The target is a YdhG-like domain-containing protein from the Sinorhizobium/Ensifer group: MSKTVNDYIAGLSGTPAEVAKELHGAILAAGGTKDIVKWGHAVYEAGGPVCLIKAAKDHVTLGFWRGADMLDLDPRLAKGGGKGDMAYIKVKVVGEVDQAQMARLVARGIALNAEKGDPFKS

The starting design is a 75-residue helical minibinder: PSKREIADATLARGRELFGDSDEYHVLKGLHDELVAIEREGEGEEIERRMEEVLMQLLSLFDMFFFEYEERVRNQ

The site spans target strands carrying H41, L52, K54, T61, Y88 and K90. Around them, loops supply W39, H59, W65, a glycine-rich stretch at G80 to G82, and F120 and K121 near the chain's end. The binder lays its third helix across this surface, while its second helix reaches target W39.

All structures and binding effects here come from computation, with nothing measured at the bench. Each mutant is made from, and compared with, the best design so far, called the reference.

Q: Binder M63, in the third helix, rests against target H41 and L52 and makes a backbone hydrogen bond to Y88. Is the M63L mutant predicted to be a stronger or weaker binder than the starting design?

A: Stronger, and it becomes the reference. L63 keeps both packing partners and also lies against target Y88, though the backbone bond is absent from this model. Leucine is branched and less flexible than methionine, so it may fill this patch of strands at a smaller cost in mobility.

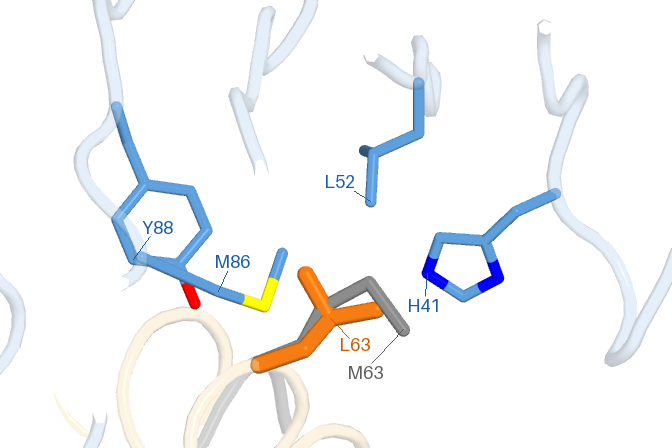
M63L beside target H41, L52, M86 and Y88, with the old side chain gray, the new one orange and target residues blue. Here and below, any dashes link polar atoms that lie close in one sampled model; the description keeps to bonds found in a majority of the models.

Q: Binder F65 leans on G81 in the target's glycine-rich loop. True or false: F65Y strengthens predicted binding.

A: False; computed binding is essentially unchanged, and F65 stays. Y65 meets the same glycine, while binder F64 loses touch with target H41. The ring probably provides the contact in both cases, and the added hydroxyl finds no partner.

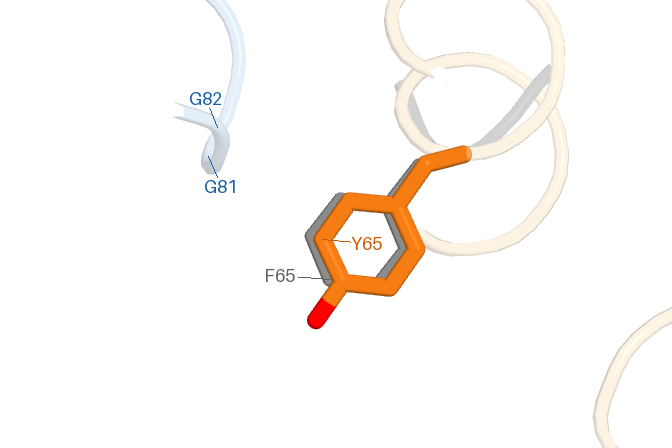
F65Y next to target G81 and G82.

Q: Earlier in the third helix, binder M55 sits against target F120. In terms of modelled binding, is M55A an improvement or a regression?

A: Neither; it is predicted to perform on par with the reference and is not kept. A55 still reaches F120, although the contact between binder F64 and target H41 drops out. The long methionine side chain appears to add little.

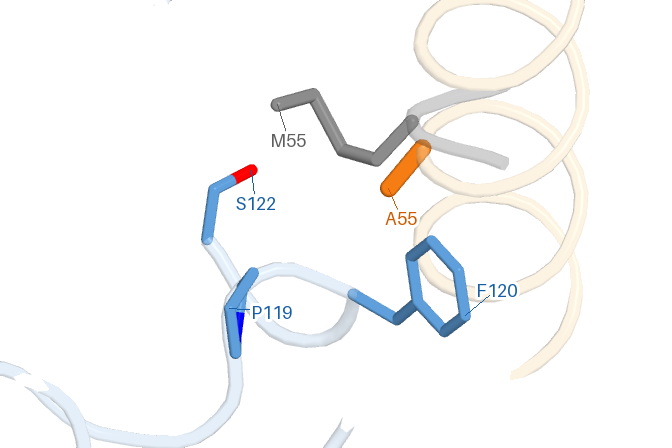
M55A with target P119, F120 and S122.

Q: M55Q puts a polar amide in place of that same methionine beside target F120. Would dropping it from the panel mean missing a better binder?

A: No, it is expected to bind about the same, so M55 remains. Q55 also rests on F120. Since a small side chain and a polar one both serve, this position seems undemanding.

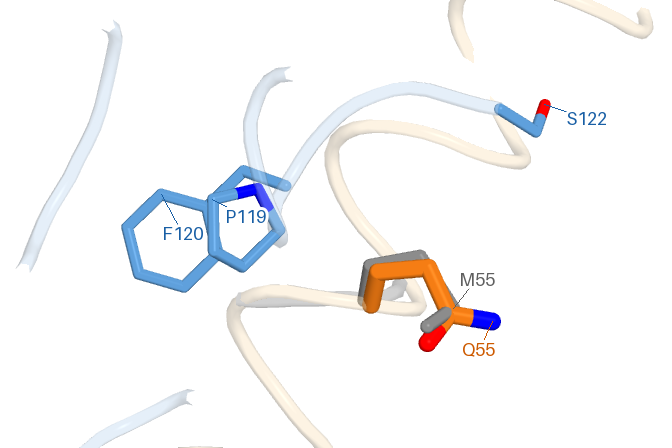
M55Q with target P119, F120 and S122.

Q: The ring of binder F66 lies against target T61 and Y88. How does F66I alter the way the binder recognises the target?

A: Predicted recognition worsens sharply, and F66 is retained. I66 touches Y88 but no longer T61, and binder F64 parts from target H41. Hydrophobicity alone seems insufficient: isoleucine lacks the reach and flat face of the ring, and its branching near the backbone may fit poorly.

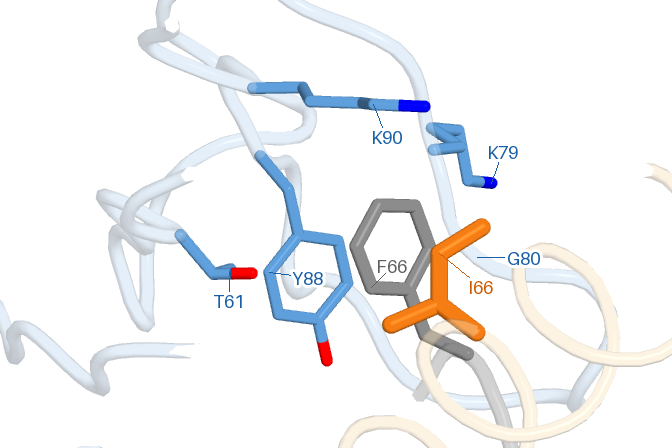
F66I among target T61, K79, G80, Y88 and K90.

Q: Binder D62 forms a hydrogen bond with target Y88, beside the glycine-rich loop. Is the D62F mutant a stronger or weaker binder than the reference?

A: Weaker, by prediction, so D62 stays. F62 settles against target G82 and G84, and the bond to Y88 is gone. A phenyl ring cannot replace a carboxylate as a hydrogen-bond acceptor, and the new packing apparently fails to make up the difference.

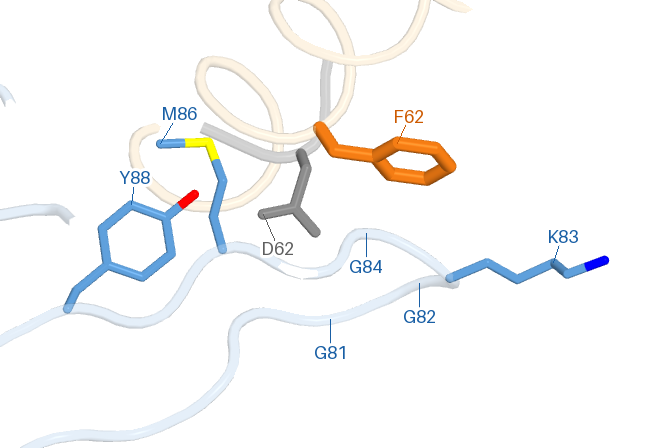
D62F near target G81 to G84, M86 and Y88.

Q: Binder E52 lies alongside target K121, at one end of the interface. True or false: E52V strengthens binding to the target.

A: True, modelled binding improves, and M63L+E52V is the new reference. V52 still touches K121, and the contact changes occur elsewhere. Binder Q56, S59 and L63 gain contacts with target W39, W65 and K54, respectively, while target H41 loses its packing with binder L63 and F64 and its hydrogen bond to E67. The glutamate had no salt bridge to K121 to give up, and the benefit may come from a small shift in how the helix sits.

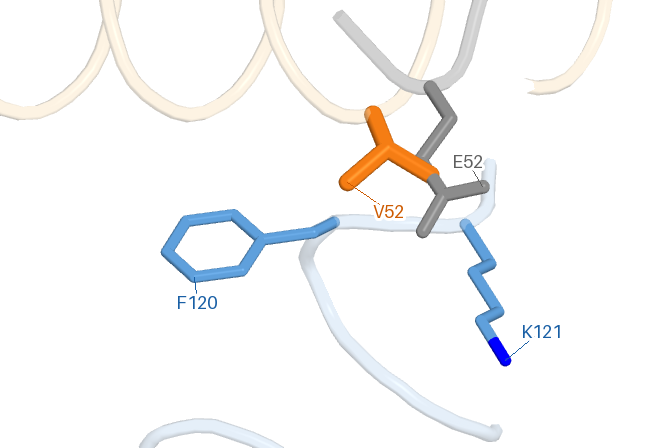
E52V beside target F120 and K121.

Q: In this reference, binder E67 hydrogen-bonds to target T61. For binding, is E67N an improvement or a regression?

A: A large predicted regression, and the substitution is set aside. The mutant cannot be placed reliably on the target, so there are no new contacts to interpret. Asparagine is less comfortable in a helix than glutamate, which might contribute, but the cause is unresolved.

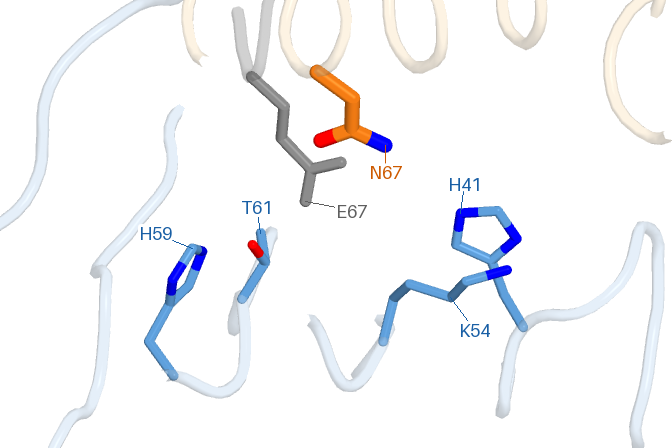
E67N with target H41, K54, H59 and T61.

Q: Binder F66 now nestles against target G80 and Y88. I'm tempted to leave out F66T. Would I be missing a better binder?

A: No, leave it out; computed binding declines steeply. T66 keeps both partners and adds a hydrogen bond to the backbone of target G81. Binder F64 and E67 return to target H41 and binder F65 reaches G82, but the contacts gained with E52V disappear. A new hydrogen bond seems poor compensation for the bulk of the ring.

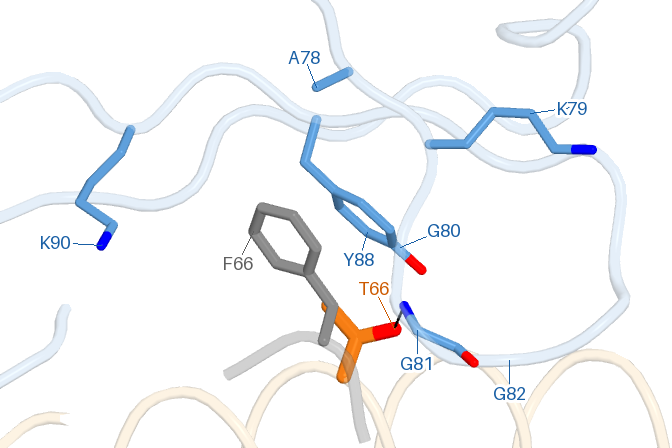
F66T among target A78 to G82, Y88 and K90.

Q: Binder F64 presses against the side chain of target K54. How does F64V change recognition of the target?

A: Recognition is predicted to become far worse, and the reference stands. V64 has no lasting contact with the target. Binder L63 trades target K54 for H41, and binder E67 loses its bond to T61. Valine is probably too short to cover the hydrocarbon stem of the lysine as a ring can.

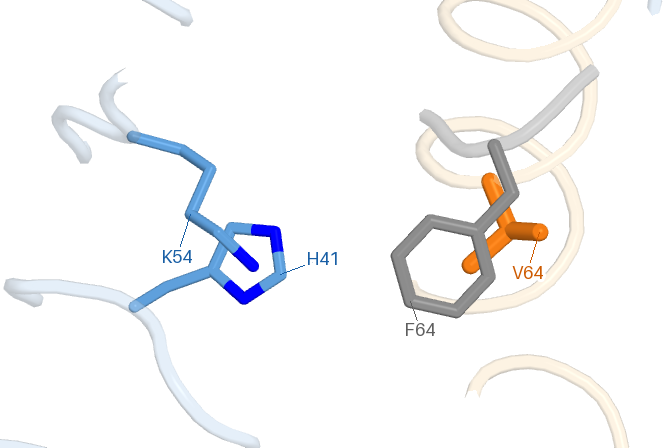
F64V beside target H41 and K54.

Q: In the current reference, binder D62 hydrogen-bonds to both target Y88 and the backbone of G82. Is the D62N mutant a stronger or weaker binder?

A: Much weaker in the prediction, and it is not carried forward. No dependable bound arrangement emerges. Asparagine is nearly the same size as aspartate, but it removes the charge and turns one acceptor into a donor. This suggests that the carboxylate itself suits the tyrosine hydroxyl and the loop backbone.

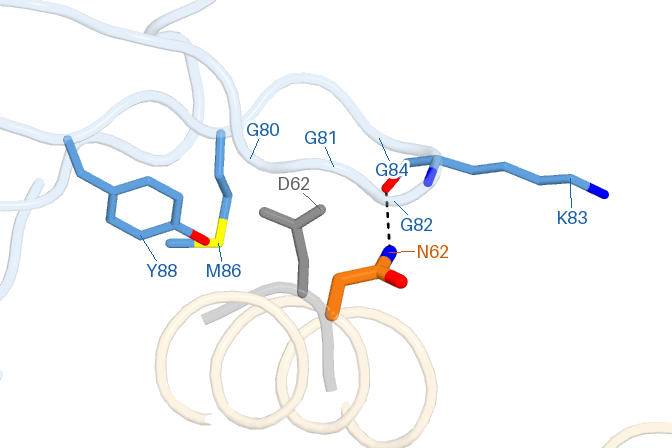
D62N near target G80 to G84, M86 and Y88.

Q: F66K puts a flexible, positively charged side chain where the binder's ring meets target G80 and Y88. True or false: it strengthens binding.

A: False; predicted binding gets much weaker, and F66 stays. The mutant's position on the target is uncertain. Like isoleucine and threonine, lysine lacks the broad aromatic surface that this spot appears to need, and its charge may also be unwelcome near target K79 and K90.

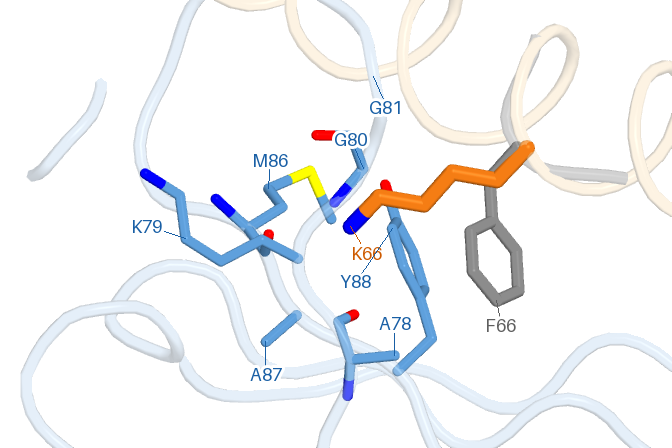
F66K laid onto the earlier design's pose, with target A78 to G81, M86, A87 and Y88.

Q: D62K reverses the charge of the binder residue that bonds to target G82 and Y88. Is this an improvement or a regression over the reference?

A: A severe regression in modelled binding, so D62 is kept. The modelling yields no trustworthy complex. Lysine cannot accept the hydrogen bonds that aspartate does, and its result agrees with those for phenylalanine and asparagine in pointing to a need for the carboxylate.

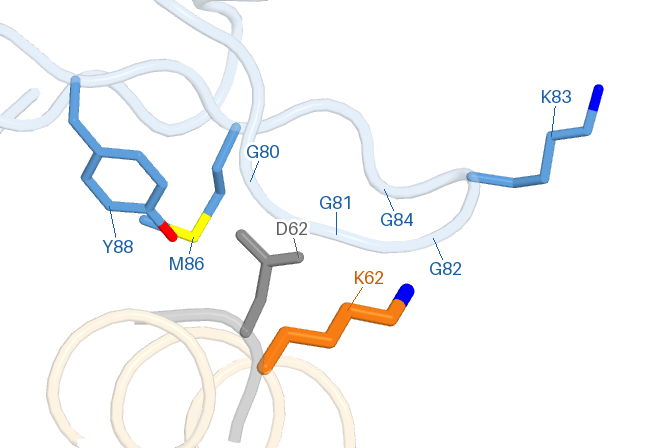
D62K near target G80 to G84, M86 and Y88.

Q: Binder S59 tucks against target W65 and hydrogen-bonds to it. Would skipping S59H mean overlooking a better binder?

A: No, skip it; binding is expected to decline. The new histidine touches target W65, P119 and F120 but lacks the hydrogen bond. Binder L63 and F64 both leave target K54, L63 moves onto H41, and binder E67 switches its bond from T61 to H41. The larger side chain may nudge the helix out of a seating that serine allows.

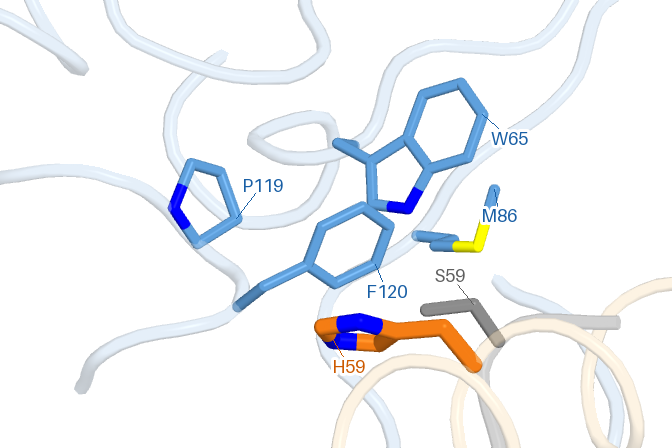
S59H among target W65, M86, P119 and F120.

Q: F64Y adds a hydroxyl to the binder ring that lies on target K54. How does it alter recognition?

A: Predicted recognition improves, making M63L+E52V+F64Y the reference. Y64 stays on K54 and also reaches target H41, both packing against it and forming a hydrogen bond. Tyrosine likely preserves the ring contact that valine lost while offering the histidine a polar partner.

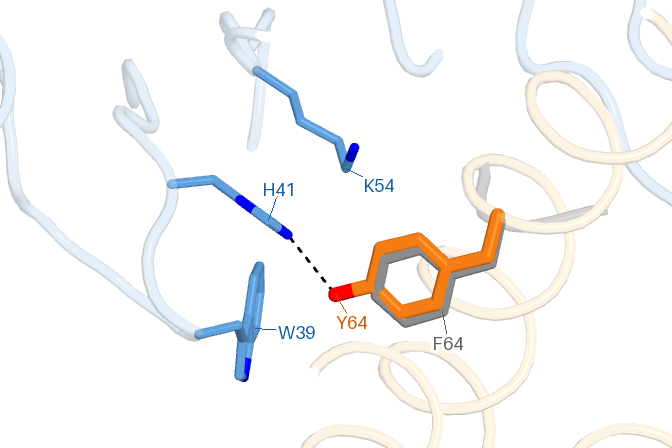
F64Y with target W39, H41 and K54.

Q: Binder E67 still hydrogen-bonds to target T61. Is the E67V mutant a stronger or weaker binder than the reference?

A: Neither; it is computed to be about on par, and E67 stays. V67 only grazes target H59 and T61. Binder D62 gains contact with target G80 and hydrogen bonds to the backbones of G81 and G82, while binder Y64 lets go of H41 and F65 leaves G81. These gains and losses may offset each other. The charge and the T61 bond look dispensable here, so their loss alone is a doubtful explanation for E67N, although that mutant was made without Y64.

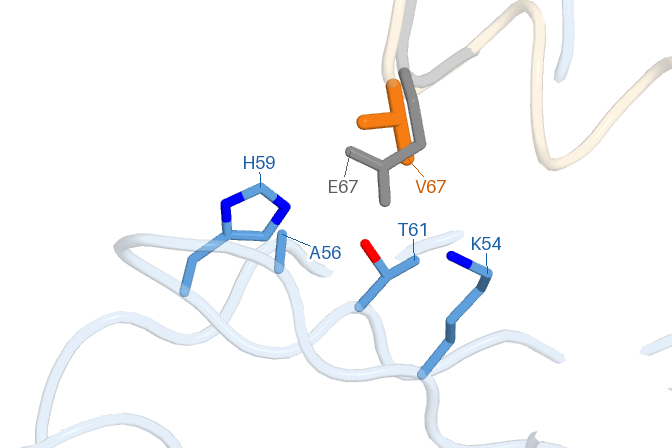
E67V with target K54, A56, H59 and T61.

The best design overall is E52V+M63L+F64Y, predicted to bind far better than the start and modelled with a confident interface: PSKREIADATLARGRELFGDSDEYHVLKGLHDELVAIEREGEGEEIERRMEVVLMQLLSLFDLYFFEYEERVRNQ

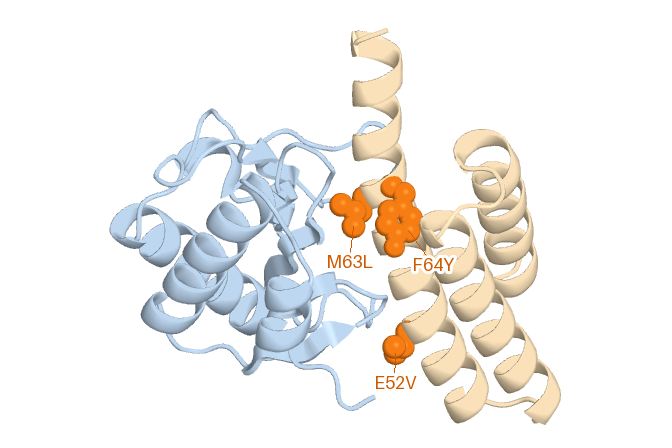
The whole final complex, with the target pale blue, the binder pale orange and the side chains that differ from the start as orange spheres.

The predictions favor a binder whose third helix carries the interface through positions 62, 63, 64 and 66. Aspartate at 62 bonds to target Y88 beside the glycine-rich loop, and leucine at 63 fits against target L52, K54 and Y88. Position 64 calls for an aromatic ring on target K54, preferably tyrosine, which also bonds to H41. Phenylalanine at 66 covers target G80, Y88 and K90.

Around that core, the models prefer a small hydrogen-bonding serine at 59, facing target W65, and valine over glutamate at 52. Binder position 55 tolerates alanine or glutamine, 65 tolerates tyrosine, and 67 tolerates valine, all without predicted gain. The final model also surrounds target W39 with binder V26, L30, Q56 and L60, and shows salt bridges from binder E23 to target K54 and from binder E70 to target K90, though no mutant tests these positions.

The changes to avoid, on these predictions, are removing the carboxylate at 62, giving up the ring at 64 or 66, enlarging 59 to histidine, and placing asparagine at 67.